Fitting a nanobody to ribosomal protein eL8

A surface that mixes hydrocarbon with charge poses a double problem: a binder must cover the greasy side chains while leaving their polar neighbours either a partner or access to water. This site on large ribosomal subunit protein eL8 was such a surface, with valine, isoleucine and proline set among lysines and glutamates, mostly on helices and loops. All structures and binding outcomes here were computed, and none was measured experimentally.

The target sequence was: MTKPSFVKFEVPSDLVSKVYEAITLASKTGKLRKGVNESTKSIERGNAKLVIMAEDVTPEEILIHLPILCREKKIPFVYVPSKIELGKAAGIEVPTSSISIVEEGESKKVLADVVHKIEALKK

The starting nanobody was: QVQLVESGGGMVQPGGSLRLSCAASGFTFSDYWMSWVRRAPGKGPEWVSYISDSGSITLYADSVKGRFTISRDNAKNTLYLQMNSLKPEDTALYYCARHDPLTGDYDYWGQGTQVTVSS

Predicted starting complex, target first:
């Protein structure tokens, strides 16, 4: 299985499930930014709490800058397999290349757990 | 209706330079990320570079880094690609392409402009 170049680490399926849970909770009780342009702006402004990227994006190149920016701004980032499922978790009926959680809402505890687990994967 | 029209291609010797332009109309150009994509004869598309809506973010394929510069003039609705130190392997049909801001997909393409690098 060939991963796109922007995918820097493997995400276990049980962590993917927690990521979707965090997104859904933040969609309902917090704030999301949706799509590559809005995600990029949230990173540059320092508002992003977590950035999520779909692994099945074509062209993959459109997301190459996101991990770079997240590292520079010290913002956690993570991957999920499907842009269709990412869109659904965010409450929209179209595929979505990336999502930024900017206000946690009720996702705060789940998000903290997700971020902790992401940091373990990167080491 | 969305239109993208590339120009500036031609024949040039190795080491030479060309500047490609892409005139955009039918949409708010300054709201969209844009790419240059090229197609060599008998090959599939190869991404060359992209530029963000404001121009603040640019990225290049490794094969063109340091030789090509993408830019845009949002007041003139025009995308540019400055190509220096051209090589025979840069020979291709060059397209400008627009990205959907939500999905990231290329949603509109121009007709392409031919660049030929040969002795």
């Amino acid at each position: 299985m060939t991963k796109p170049s922007f995918v820097k680490f493997e995400v276990p399926s049980d962590l993917v499930s927690k990521v979707y849970e965090a997104i859904t909770l933040a969609s309902k009780t917090g704030k999301l930014r949706k799509g590559v342009n809005e995600s990029t702006k949230s990173i540059e402004r320092g508002n992003a709490k977590l950035v999520i990227m779909a692994e099945d994006v074509t062209p993959e190149e459109i997301l190459i800058h996101l991990p770079i920016l997240c590292r520079e701004k010290k913002i956690p980032f993570v991957y999920v397999p499907s842009k269709i499922e990412l869109g659904k978790a965010a409450g929209i009926e179209v595929p979505t290349s990336s999502i930024s959680i900017v206000e946690e809402g009720e996702s705060k505890k789940v998000l903290a757990d997700v971020v902790h687990k992401i940091e373990a994967l990167k080491k | 209706q969305v239109q993208l029209v590339e120009s500036g291609g031609g024949m040039v010797q190795p080491g030479g330079s060309l500047r490609l332009s892409c005139a955009a109309s039918g949409f708010t150009f300054s709201d969209y990320w844009m790419s240059w994509v090229r197609r060599a004869p008998g090959k599939g598309p190869e991404w060359v570079s992209y530029i963000s809506d404001s121009g603040s973010i640019t990225l290049y394929a490794d094969s063109v880094k340091g030789r090509f510069t993408i830019s845009r003039d949002n007041a003139k609705n025009t995308l540019y690609l400055q190509m220096n130190s051209l090589k025979p392997e840069d020979t291709a049909l060059y397209y400008c392409a627009r990205h959907d801001p939500l999905t990231g997909d290329y949603d509109y393409w121009g007709q392409g402009t031919q660049v030929t690098v040969s002795s």

Residues are numbered sequentially along each chain, not by an antibody scheme. Initially, the binder's Trp33 in CDR1 and Tyr50 in CDR2 both rested on target Ile62 and His65, while CDR3 reached target Pro59, Lys83 and Ser97. Each step altered the best design so far, called the baseline.

With S56W/P101T in place, the binder was predicted to roughly match the baseline. In CDR2, Trp56 lay against target Glu44, which serine had only grazed, while in CDR3, Thr101 lost proline's backbone hydrogen bond to target Val36. The effects may have been small or may have cancelled. Neither change was kept.

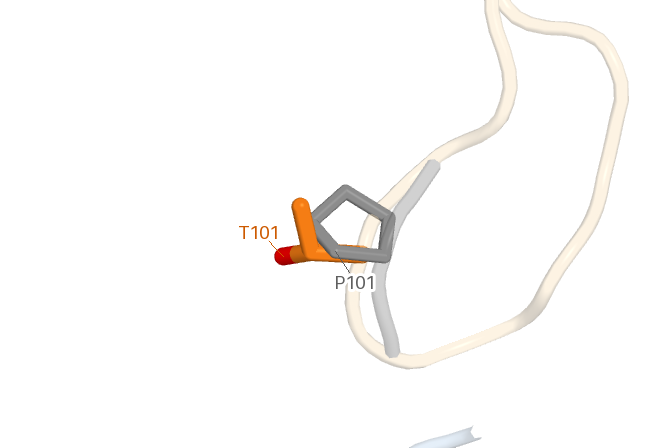
P101T, with the old side chain gray and the new one orange; target residues, blue in other close-ups, are too distant to be drawn. Each close-up shows one of several predicted models, with close polar atoms joined by dashes; some don't hold up in repeat predictions, and the text doesn't count them.

With W33F, the binder was predicted to hold the target more firmly, and this became the baseline. Phenylalanine covered the same target residues as tryptophan: Asn37, Thr40, Ile62 and His65. The contacts therefore did not explain the gain, though a smaller, wholly nonpolar ring may have fitted more comfortably between these helical side chains.

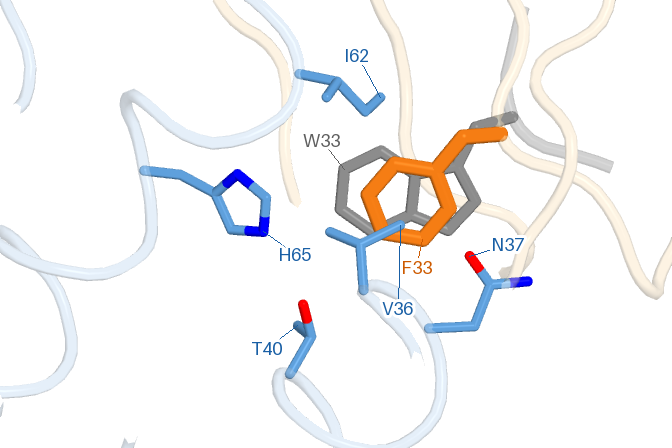
W33F among target Val36, Asn37, Thr40, Ile62 and His65.

Next came T103S/D105E in CDR3. Predicted affinity improved, and both changes were carried forward. Ser103 still touched target Pro95, and Glu105 preserved the salt bridge to target Lys83, while binder Pro101 lost a contact with target Asn37. Glutamate's extra reach might have eased the charge pairing, but neither change was tested alone.

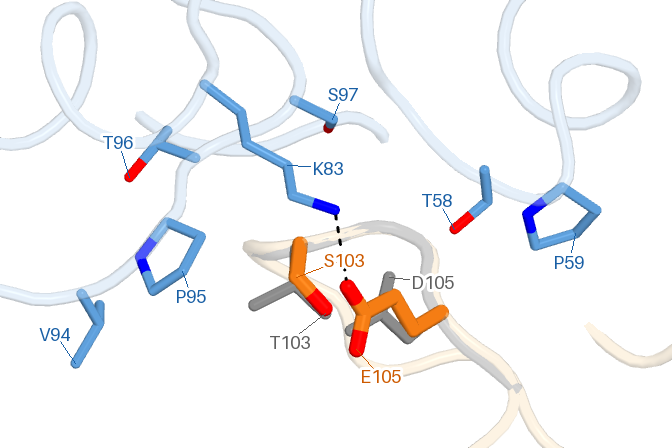
T103S/D105E with nearby target residues, including Pro59, Lys83 and Pro95.

F33Y in the binder weakened predicted binding and was dropped. The added hydroxyl hydrogen-bonded to target Thr40, but the ring lost the contact that Phe33 now made with target Val36, and binder Ser56 lost its hydrogen bond to target Glu44. A hydroxyl must shed water to enter an interface, and the new bond may not have repaid that cost.

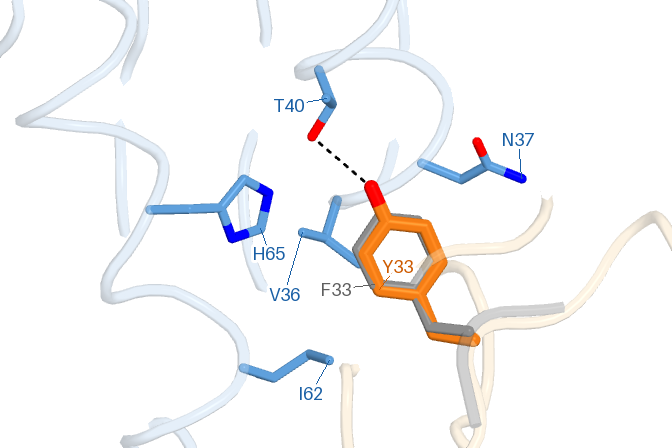
F33Y beside target Val36, Asn37, Thr40, Ile62 and His65.

Following F33H, the modelled complex showed greatly impaired binding, so Phe33 stayed. The variant could not be placed reliably on the target, leaving no new contacts to interpret. Histidine's smaller, polar ring was plausibly a poor replacement against target Val36 and Ile62.

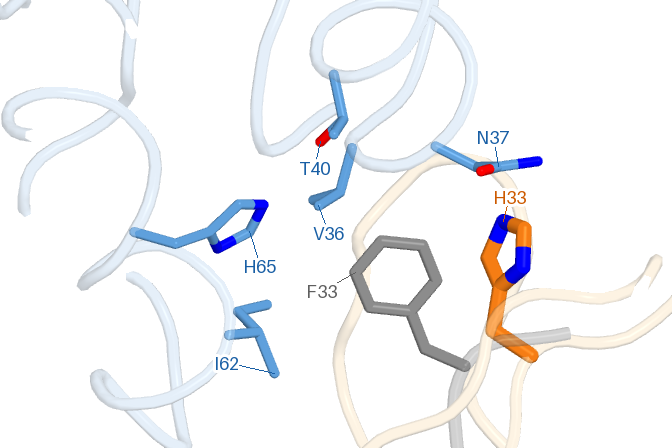
F33H with target Val36, Asn37, Thr40, Ile62 and His65.

Relative to the baseline, F33Q/L59H sharply lowered predicted affinity and was discarded. Gln33 still met target Asn37 and Ile62 but no longer Val36 or His65. In CDR2, His59 kept leucine's contact with target Ile64 and hydrogen-bonded to the backbone of target Glu61, while binder Tyr50 lost its own bond there and another to target His65. Either change could have been responsible.

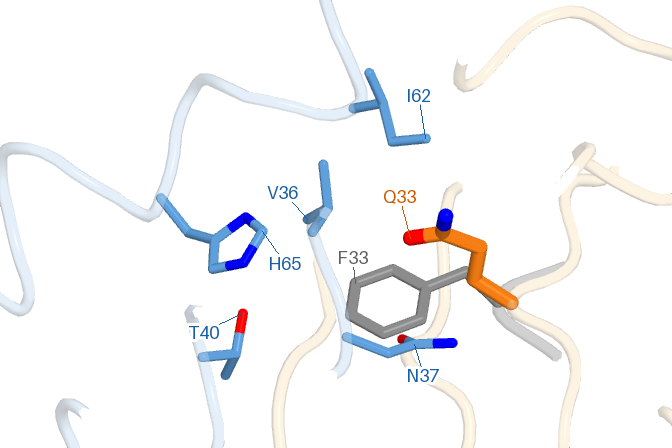
F33Q amid target Val36, Asn37, Thr40, Ile62 and His65.

With L102E in place, the binder was predicted to fall far below the baseline, and leucine was retained. This CDR3 leucine had lain against target Lys34 while its backbone hydrogen-bonded to target Ser97. The glutamate variant gave no trustworthy binding arrangement. Its charge may have been unwelcome near target Ile92 and Val94, despite the neighbouring lysine.

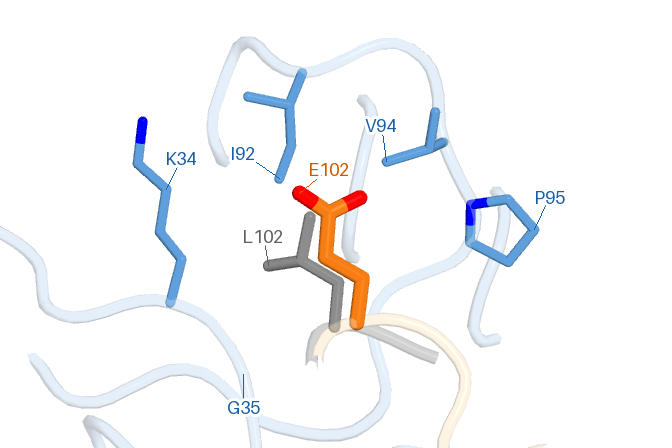
L102E laid onto the earlier design's pose, with target Lys34, Gly35, Ile92, Val94 and Pro95.

With H99L, the binder was expected to hold the target far less firmly, and the change was rejected. His99 in CDR3 had rested on target Pro59 and Ile62. Leucine might seem a natural partner for both, but the variant's placement was uncertain, so contacts could not explain the loss.

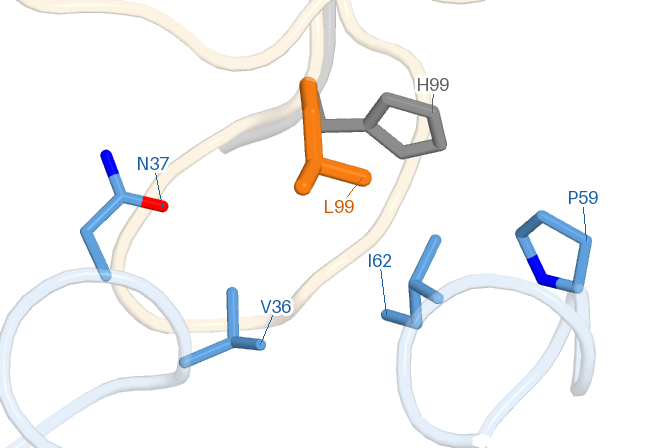
H99L near target Val36, Asn37, Pro59 and Ile62.

The next step introduced L59V. Computed affinity improved, and valine joined the baseline. Like leucine, it touched target Ile64, and now the binder's framework residue Trp47 did too. The shorter side chain may have let this hydrophobic cluster close more snugly.

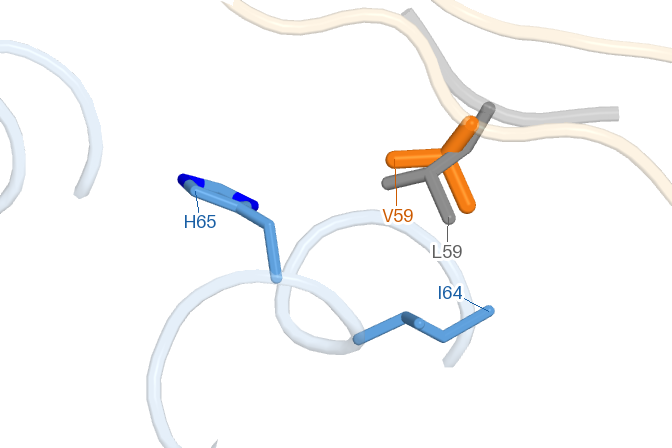
L59V beside target Ile64 and His65.

H99M in the binder greatly weakened predicted binding and was set aside. Methionine kept histidine's contact with target Ile62 but lost target Pro59. Binder Phe33 also came away from target Val36, Ile62 and His65, although CDR3 gained contacts elsewhere. Together with the leucine result, this suggested that histidine's flat, polar ring supported the local arrangement in a way aliphatic chains could not.

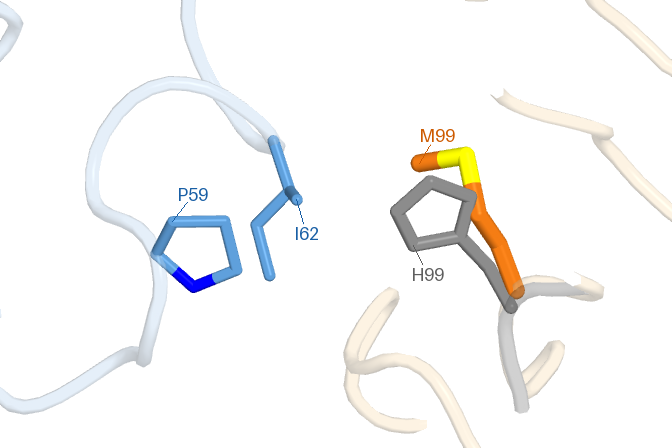
H99M next to target Pro59 and Ile62.

Following F33T, the complex showed much poorer predicted binding, and the baseline stood. Threonine hydrogen-bonded to target Asn37 and touched Ile62, but gave up the ring's packing against target Val36, Thr40 and His65. Binder Trp47 also lost target Ile64. A small polar residue apparently could not replace a broad nonpolar face.

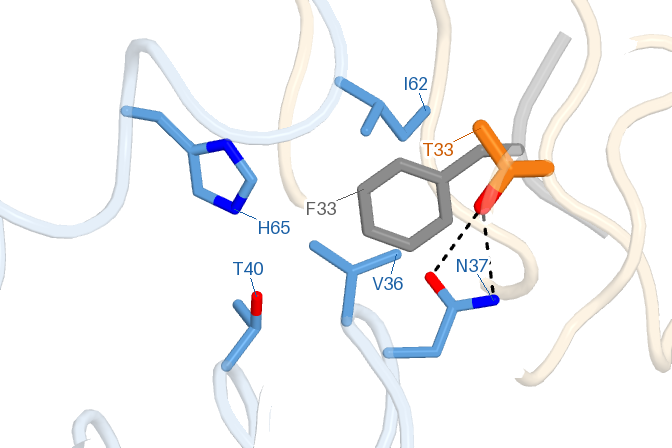
F33T among target Val36, Asn37, Thr40, Ile62 and His65.

Against the baseline, Y106D lowered computed affinity steeply and was not kept. Tyr106 in CDR3 had leaned on target Pro59, which aspartate scarcely reached. Aromatic rings pack well against proline, and exchanging one for a short, charged group probably removed useful contact surface.

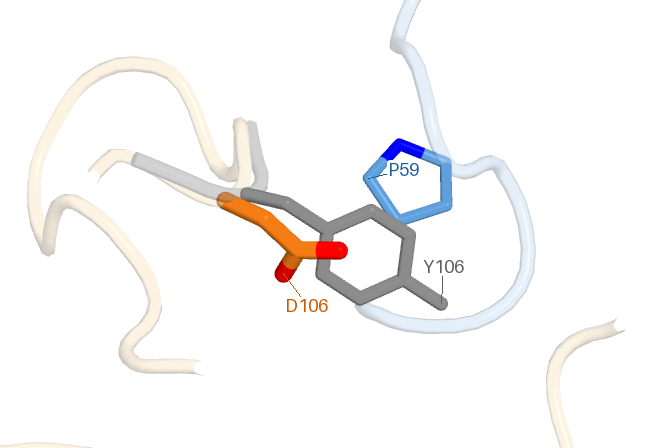
Y106D beside target Pro59.

With L102D in place, the binder was predicted to underperform the baseline, so leucine again stayed. Aspartate preserved the backbone hydrogen bonds to target Ser97 but lost the packing against target Lys34. Both acidic replacements thus pointed to a role for leucine's hydrocarbon, though the contacts did not reveal why glutamate cost more.

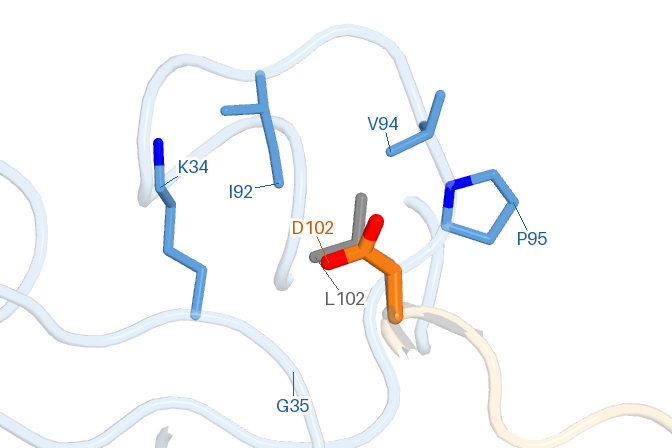
L102D with target Lys34, Gly35, Ile92, Val94 and Pro95.

With P101K, the binder was predicted to hold the target about as firmly as before, and proline remained. Lysine made the same backbone hydrogen bond to target Val36. Any residue can supply a backbone carbonyl, which may explain why so different a side chain was tolerated.

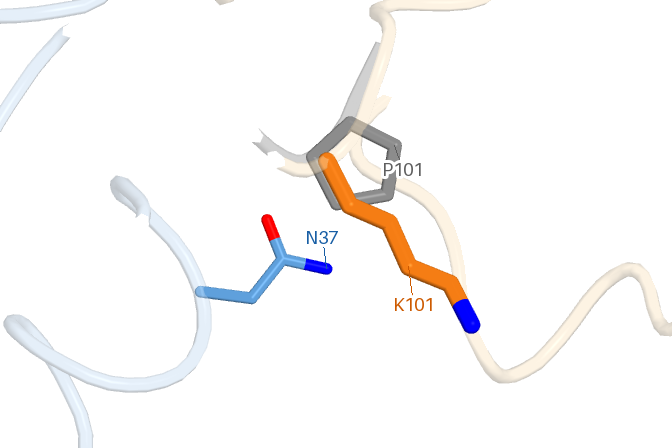
P101K near target Asn37.

Then came F33W, restoring the original residue. Predicted affinity worsened, and Phe33 was kept. Tryptophan covered the same target residues and added a hydrogen bond to target Asn37. However, binder Asp31, Ser56 and Pro101 lost their hydrogen bonds to target Asn37, Glu44 and Val36, respectively, suggesting that the bulkier ring disturbed the surrounding fit.

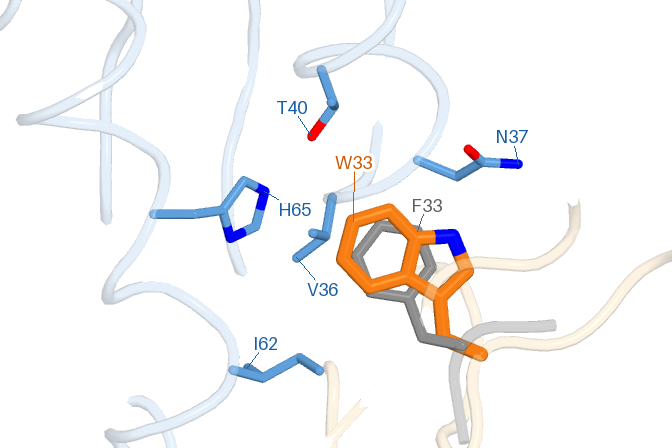
F33W amid target Val36, Asn37, Thr40, Ile62 and His65.

Y32F in the binder left predicted binding essentially as it was and was not adopted. At this CDR1 position, both rings only brushed target Asn37, so the hydroxyl seemed to contribute little.

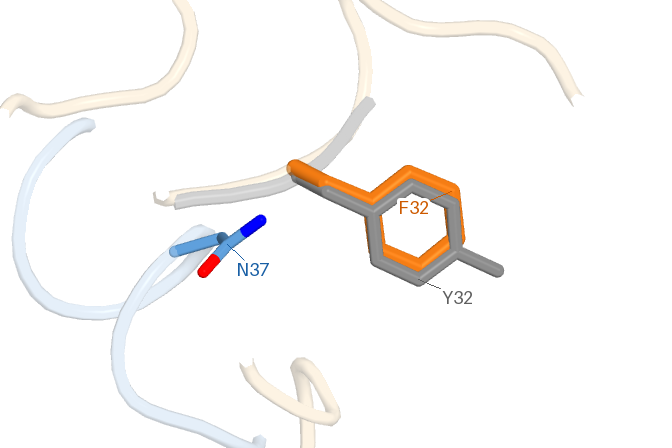
Y32F near target Asn37.

The best design carried W33F/L59V/T103S/D105E. It was predicted to bind far better than the starting nanobody, with a confidently modelled interface.

Its sequence was: QVQLVESGGGMVQPGGSLRLSCAASGFTFSDYFMSWVRRAPGKGPEWVSYISDSGSITVYADSVKGRFTISRDNAKNTLYLQMNSLKPEDTALYYCARHDPLSGEYDYWGQGTQVTVSS

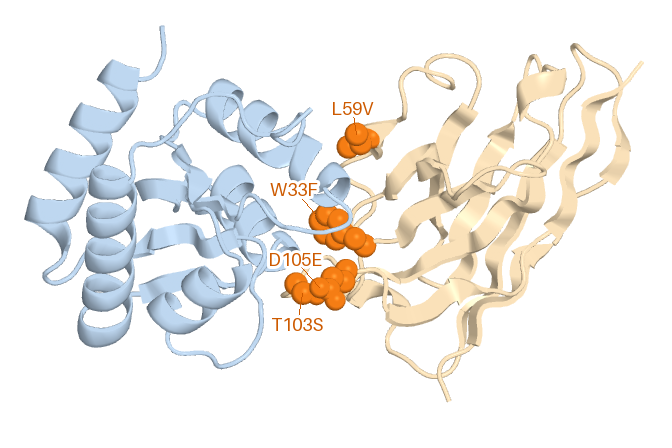
The whole final complex, with the target pale blue, the binder pale orange and the side chains that differ from the start as orange spheres.

The predictions favored a binder that gathered rings around target Pro59, Ile62 and His65. Binder position 33 did best with phenylalanine: larger aromatics were worse, and smaller polar residues far worse. The binder's His99 and Tyr106 covered target Pro59, and its Tyr50, never varied, combined packing with hydrogen bonds along the helix bearing target Glu61 and His65. Compact valine at binder position 59 suited target Ile64. Further along the surface, the models favored binder Leu102 against target Lys34, with its backbone bonded to target Ser97, and the binder pair Ser103 and Glu105 facing target Pro95 and Lys83.

Binder positions 32 and 101 tolerated the changes tried. The predictions argued against polar replacements at 33, aliphatic chains at 99, acids at 102 and aspartate at 106. Overall, they favored preserving close, well-sized packing over adding a hydrogen bond at its expense.